# Reading a minibinder's interface with an Hpt domain

The surface this binder covers is built from helices of an Hpt domain-containing protein from Nocardioides. It mixes nonpolar leucine, isoleucine and methionine side chains with polar and charged ones.

Target sequence: MTAIPGGTSAVDTAVLDDLGRQLGAREEAEEILQMLLDSLEERLRALLQAERDGDAEVLRRVAHSLRSTSYQMGSVVLAGAAGRVEQGQADAESVLPVARAAEAEWRAWLAG

Starting binder, a 64-residue minibinder: MSEIFLKKLKKTFAILISNLSREEKIKEFEKLSDEYKNSEDYDPEEFKQFIKLSYRFFGDYYEY

Backbone model:
């Protein structure tokens, strides 16, 4: 996944700001993002375990969920990494560095 | 947005992050939507926004 024009950030915070506006308060978008962050480690573990187990159905399921939720919370880069795993084009481990970068930026947005 | 709207939207997001199959996620979302439409606190304008935001989250599940 190539960088977004105008920067190389893992998260487009305008997406998060827009969600807050749609919900009527930034705090509501923060709560949804926190749900994603609270689940992230477990979902990354599930992705790696499904690959280790050779369970292609579970692998695609978890990868698709990571792709979809990452995209909706502003990380095209993480969504792209998860999408490549979903399509059988990359190993599950390739998601980890991208997920760490997105997580750091998501937590920075939460802090203000 | 009302408390029921935010609660239902958070449940929609919880379905997305779950380990359910695609078909199970669609079923759970549709069940959640029906429950919302039948709730005592139902507001049609907020329900319309709930569907719009939920479809933003779920749209790609219906594509495949």
């Amino acid at each position: 996944m190539t960088a977004i024009p105008g920067g190389t950030s893992a998260v487009d915070t305008a997406v998060l700001d827009d969600l807050g506006r749609q919900l009527g308060a930034r705090e509501e978008a923060e709560e949804i993002l926190q749900m994603l962050l609270d689940s992230l480690e477990e979902r990354l573990r599930a992705l790696l375990q499904a690959e280790r187990d050779g369970d292609a159905e579970v692998l695609r399921r978890v990868a698709h969920s990571l792709r979809s939720t990452s995209y909706q919370m502003g990380s095209v880069v993480l969504a792209g990494a998860a999408g490549r795993v979903e399509q059988g084009q990359a190993d599950a481990e390739s998601v980890l560095p991208v997920a760490r970068a997105a997580e750091a930026e998501w937590r920075a947005w939460l802090a203000g | 947005m009302s408390e029921i709207f935010l609660k239902k939207l958070k449940k929609t997001f919880a379905i997305l992050i779950s380990n359910l199959s695609r078909e199970e996620k669609i079923k759970e979302f549709e069940k959640l939507s029906d429950e919302y439409k039948n709730s005592e606190d139902y507001d049609p304008e907020e329900f319309k926004q709930f569907i719009k935001l939920s479809y933003r989250f779920f749209g790609d599940y219906y594509e495949y």

The binder's helix 1 runs past the target's L23, E28, I32 and M35 toward R43 and S65. Its helix 3 meets the target's Q22, H64 and Q72. All structures and binding outcomes here are computed, and none has been tested by experiment.

Each candidate is made from the best design so far, the incumbent, and compared with it. Edited positions always belong to the binder.

## Y to P at position 64

The binder carrying Y to P at position 64 is predicted to match the incumbent in binding the target. Neither residue at this chain end makes a steady target contact, so there appears to be little to lose. The starting design remains the incumbent.

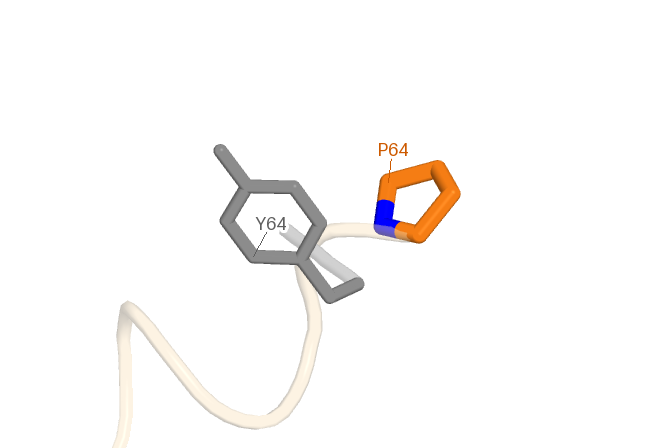
Y to P at position 64, with no target residue near enough to draw; close-ups show the old side chain in gray, the new in orange and target residues in blue. These views use one predicted model apiece and draw its polar contacts as dashes; the text counts only contacts that most of the models share.

## F to N at position 13

The F to N variant's predicted binding falls far below the incumbent's. F13, on helix 1, nestles among the target's I32, M35, L36, T69 and M73. With asparagine, no reliable bound arrangement emerges. A small polar amide is probably a poor substitute for a broad ring in this largely nonpolar pocket. F13 stays.

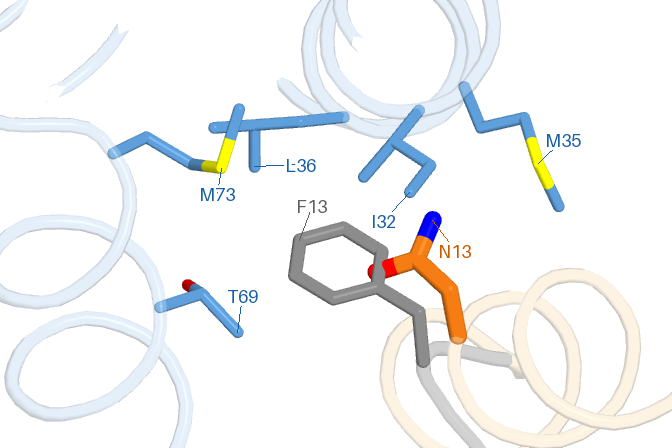
F to N at position 13, with target I32, M35, L36, T69 and M73.

## F to Q at position 13 and Y to N at position 61

Binding-wise, the variant with F to Q at position 13 and Y to N at position 61 is predicted to be severely impaired. It removes both the pocket-filling ring and the helix 3 tyrosine that rests against the target's H64, and it cannot be placed with confidence. The change at 13 may be enough, given the asparagine result, but the effects are not separated. Neither edit is kept.

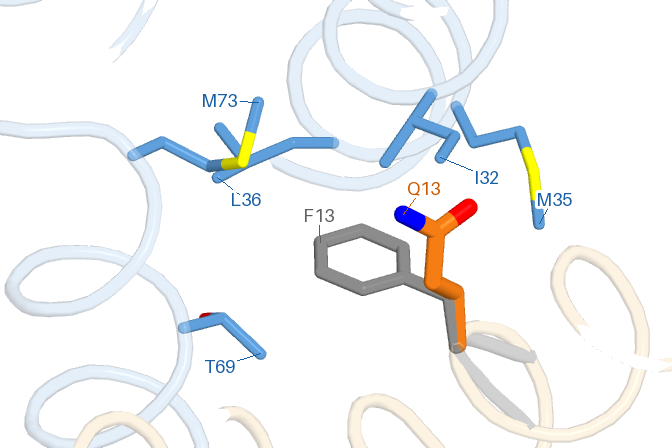
F to Q at position 13, overlaid on the earlier design's pose, with target I32, M35, L36, T69 and M73.

## Y to Q at position 61

With Y to Q at position 61 in place, the binder is expected to bind worse. Glutamine only grazes the target's H64, where tyrosine packed, and the binder's K10 also loses its packing against the target's M35. A flat aromatic ring plausibly suits the histidine better than a flexible amide does. Y61 stays.

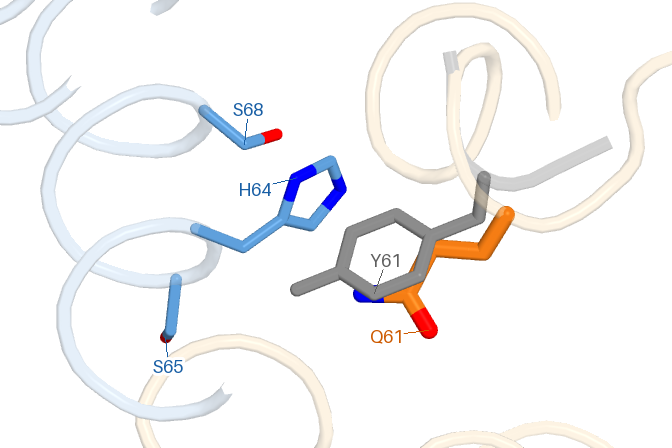
Y to Q at position 61, with target H64, S65 and S68.

## I to D at position 17 and L to V at position 20

The binder carrying I to D at position 17 and L to V at position 20 is predicted to underperform the incumbent by a wide margin. On helix 1, I17 packs against the target's R43. Aspartate keeps that packing, adds a salt bridge and a backbone hydrogen bond to R43, and hydrogen-bonds to the target's S39. In the loop, valine loses leucine's faint touch on the target's R61. Elsewhere, the binder's L16 and K25 gain contacts with the target's T69 and S65, respectively.

These contacts do not explain the decline. Stripping water from a charged aspartate may be costly, but valine could also be responsible. Both edits are dropped.

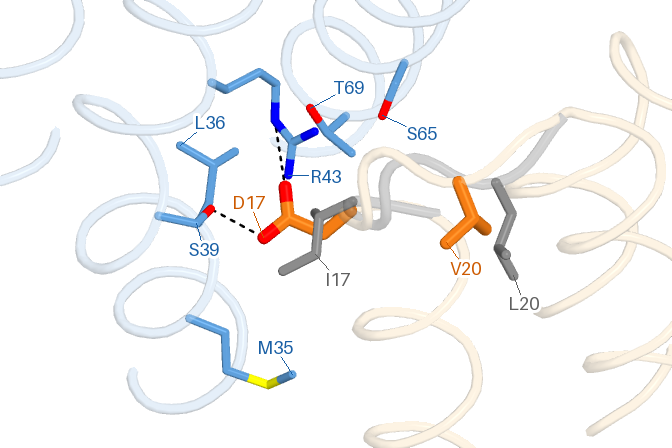
I to D at position 17 and L to V at position 20, with target M35, L36, S39, R43, S65 and T69.

## K to F at position 10 and L to T at position 53

For K to F at position 10 with L to T at position 53, predicted binding is far weaker than the incumbent's. K10, on helix 1, forms salt bridges with the target's E28 and E31 and lies against E31 and M35. L53, on helix 3, packs against the target's Q22. The variant has no dependable docked structure. Losing the positive charge and shrinking the helix 3 contact could each contribute, and neither edit is retained.

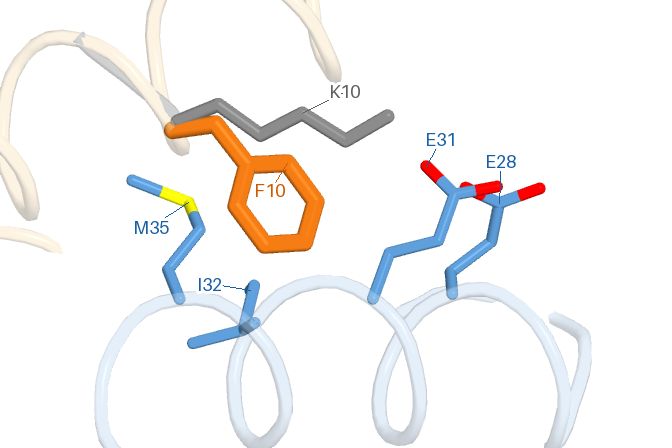
K to F at position 10, overlaid on the earlier design's pose, with target E28, E31, I32 and M35.

## E to N at position 63

Binding-wise, the variant with E to N at position 63 is predicted to be about unchanged. Neither side chain in this terminal loop engages the target consistently, which likely explains why removing the charge matters little. The incumbent stands.

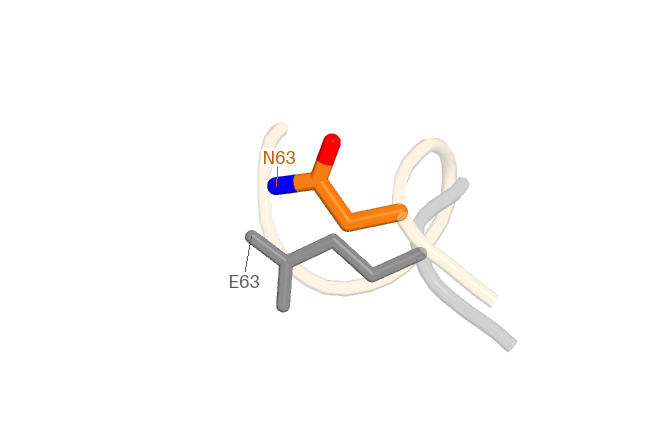
E to N at position 63, with no target residue close enough to draw.

## I to Q at position 17 and F to W at position 57

With I to Q at position 17 and F to W at position 57 in place, the binder is expected to bind better. Glutamine preserves the packing against the target's R43 and adds hydrogen bonds to S39 and R43, plus a backbone hydrogen bond to S65. On helix 3, tryptophan rests against the target's Q72, as phenylalanine did. The binder's K10 loses its salt bridge to the target's E28, and its R56 loses a backbone hydrogen bond to Q72.

Glutamine may satisfy polar neighbors without the cost of burying a charge, while tryptophan offers a broader face. Neither can be credited alone. This candidate becomes the incumbent, carrying both edits forward.

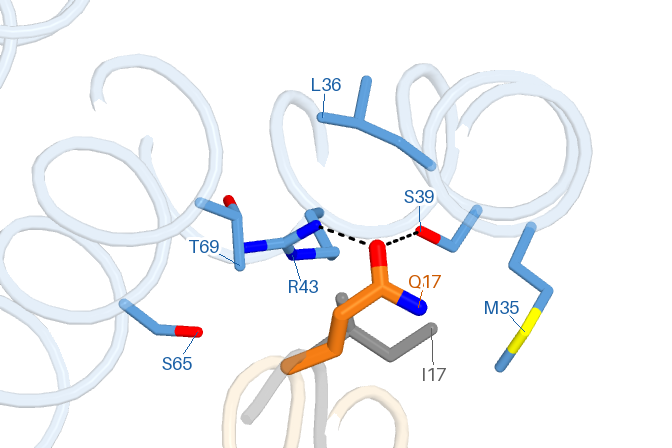
I to Q at position 17, with target M35, L36, S39, R43, S65 and T69.

## R to K at position 22

The binder carrying R to K at position 22 is predicted to bind about as well as the incumbent. This helix 2 position keeps its positive charge and has no lasting target contact with either residue. The edit is not adopted.

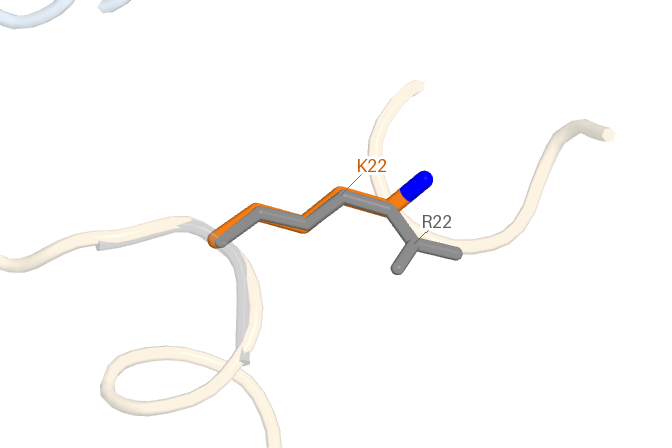
R to K at position 22, with no target residue within drawing range.

## F to I at position 13

The F to I variant's modeled binding lies far below the incumbent's. The ring's contacts with the target's I32, M35, L36, T69 and M73 give way to an uncertain placement of the binder. Since isoleucine is nonpolar too, the pocket seems to need phenylalanine's size and flat shape as well as its greasiness. F13 stays.

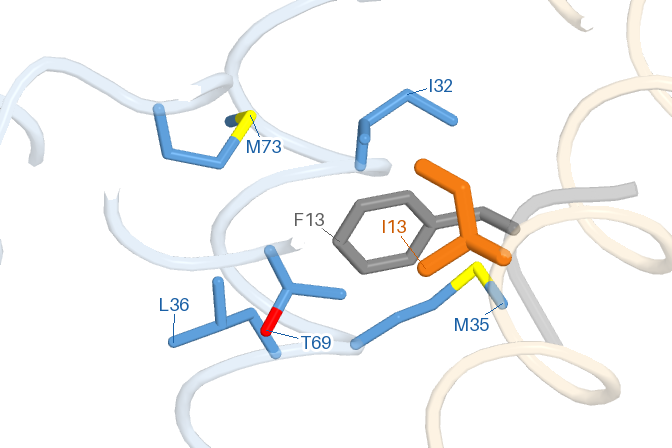
F to I at position 13, with target I32, M35, L36, T69 and M73.

## S to E at position 18 and K to P at position 25

Binding-wise, the variant with S to E at position 18 and K to P at position 25 is predicted to be heavily impaired. S18 in the loop and K25 on helix 2 only brush the target's S65, yet the variant finds no convincing pose. Such light contacts cannot account for this. Proline may disrupt the helix, or glutamate may fit the loop poorly. Both edits are discarded.

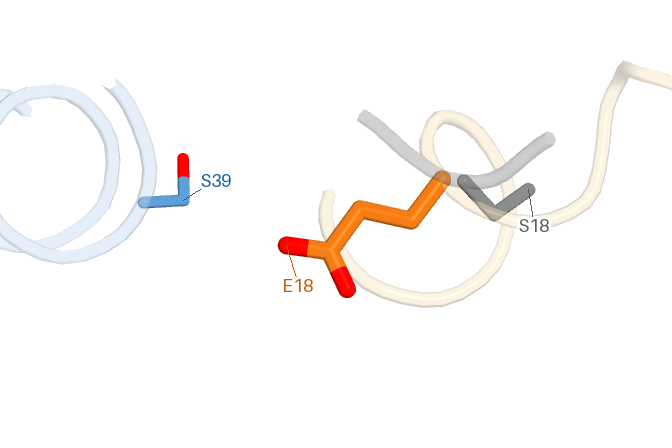
S to E at position 18, overlaid on the earlier design's pose, with target S39.

## K to M at position 10

With K to M at position 10 in place, the binder is expected to bind far worse. In the incumbent, lysine lies along the target's E31 and M35 and forms a salt bridge with E31. Methionine has a similar reach but no charge, and the modeled complex becomes unreliable. This single edit suggests that the charge matters. K10 stays.

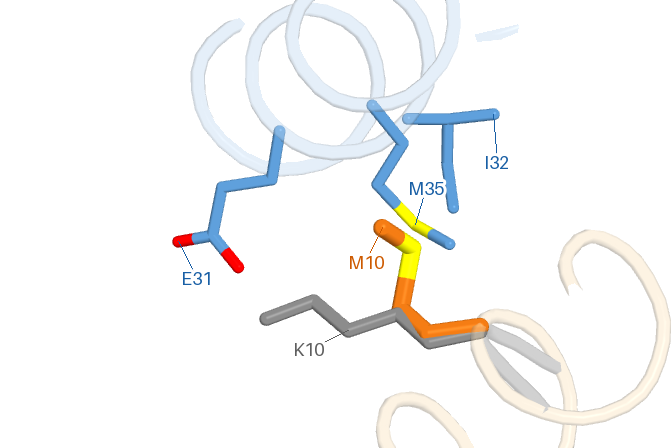
K to M at position 10, overlaid on the earlier design's pose, with target E31, I32 and M35.

## L to V at position 6 and K to Y at position 10

The binder carrying L to V at position 6 and K to Y at position 10 is predicted to fall far short of the incumbent. Valine shortens a helix 1 side chain that packs against the target's E28, and tyrosine cannot supply lysine's salt bridge to E31. No trustworthy pose results. This fits a need for charge at 10, though valine's share is unknown. Neither edit is kept.

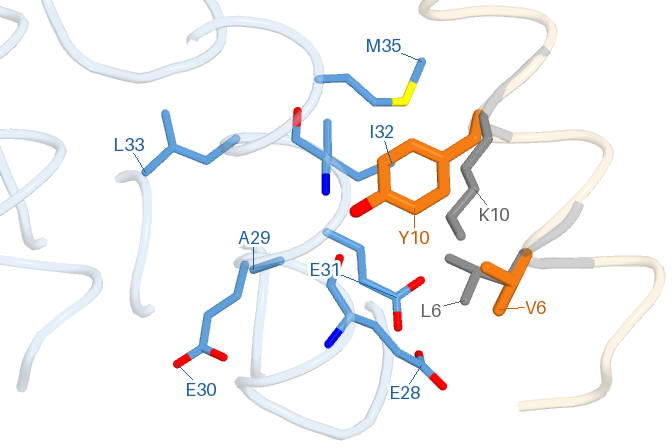
K to Y at position 10 and L to V at position 6, overlaid on the earlier design's pose, with the target's E28 through L33 and M35.

## L to K at position 9 and L to N at position 53

For L to K at position 9 with L to N at position 53, computed binding is far poorer than the incumbent's. L9, on helix 1, packs against the target's L23, which lysine scarcely reaches. L53 in this incumbent lightly touches the target's L19, Q22 and L23, while asparagine grazes only Q22. The binder's F5 also loses L23, although its L6 picks up that contact and its K10 regains the salt bridge to the target's E28. Polar replacements probably cover this leucine-rich patch badly, but their effects cannot be separated. Both are dropped.

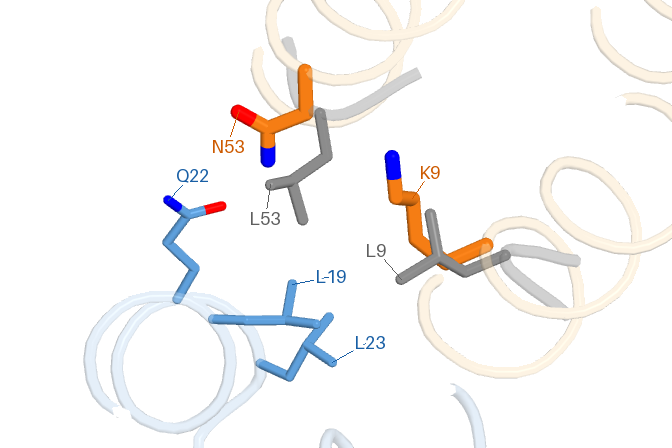
L to N at position 53 and L to K at position 9, with target L19, Q22 and L23.

## L to I at position 53

Binding-wise, the variant with L to I at position 53 is predicted to be improved. Isoleucine packs against the target's Q22, where leucine made only glancing contact. The binder's W57 now also reaches the target's I32, and its Q17 gains a hydrogen bond to the backbone of the target's M35. Branching closer to the backbone may let the binder settle more snugly while staying nonpolar. This candidate becomes the incumbent.

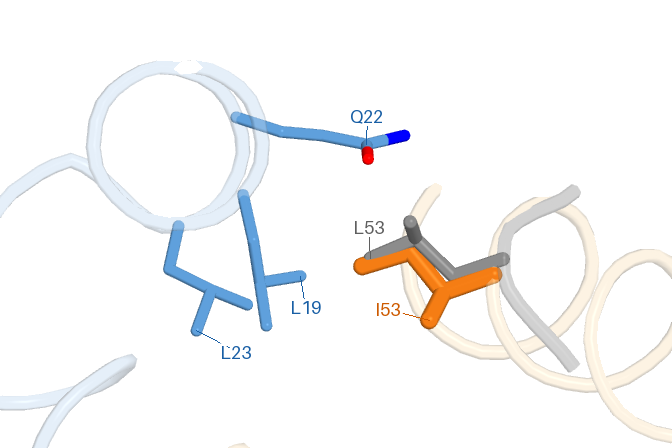
L to I at position 53, with target L19, Q22 and L23.

## F to L at position 13 and L to H at position 20

With F to L at position 13 and L to H at position 20 in place, the binder is expected to bind far worse. The edits remove the ring from the pocket around the target's L36 and replace a loop leucine that skims the target's R61. The binder's position becomes uncertain. Leucine may underfill the pocket, as isoleucine seemed to, but histidine's effect is not isolated. The incumbent stands.

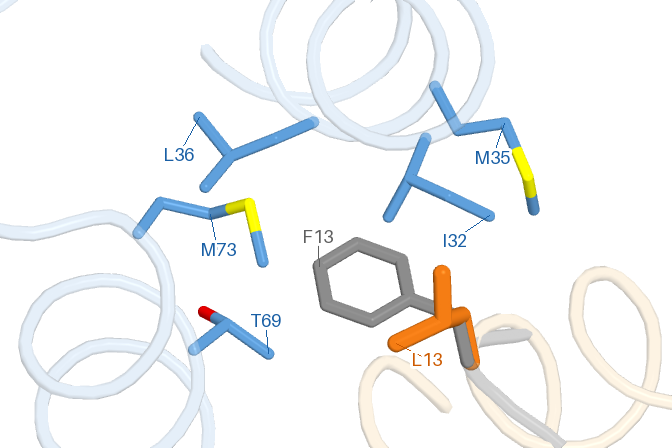
F to L at position 13, overlaid on the earlier design's pose, with target I32, M35, L36, T69 and M73.

## The final design

The best design overall carries I to Q at position 17, L to I at position 53 and F to W at position 57. It is predicted to bind far better than the start, with a confidently modeled interface.

Final binder: MSEIFLKKLKKTFAILQSNLSREEKIKEFEKLSDEYKNSEDYDPEEFKQFIKISYRWFGDYYEY

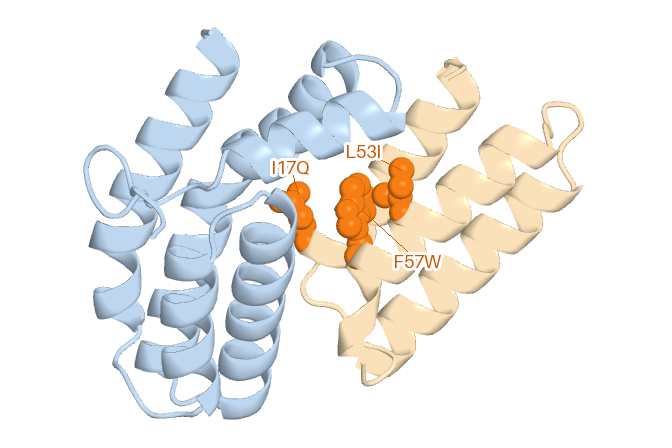
The whole final complex, with the target in pale blue, the binder in pale orange and side chains that differ from the start as orange spheres.

## What this target wants from a binder

On helix 1, the predictions favor phenylalanine at 13, filling the pocket formed by the target's I32, M35, L36, T69 and M73, and lysine at 10, pairing with the target's E31. On helix 3, they favor isoleucine at 53 against the target's Q22 and tyrosine at 61 against its H64. Glutamine at 17, bonding to the target's S39 and R43, and tryptophan at 57, against its I32 and Q72, are favored as a pair.

The predictions argue against smaller side chains at 13, uncharged ones at 10 and an amide at 61. Aspartate at 17, proline at 25 and polar residues at 9 or 53 also call for caution, though each appears only alongside another edit. Positions 22, 63 and 64 make no steady target contact, and the edits tried there leave predicted binding about the same.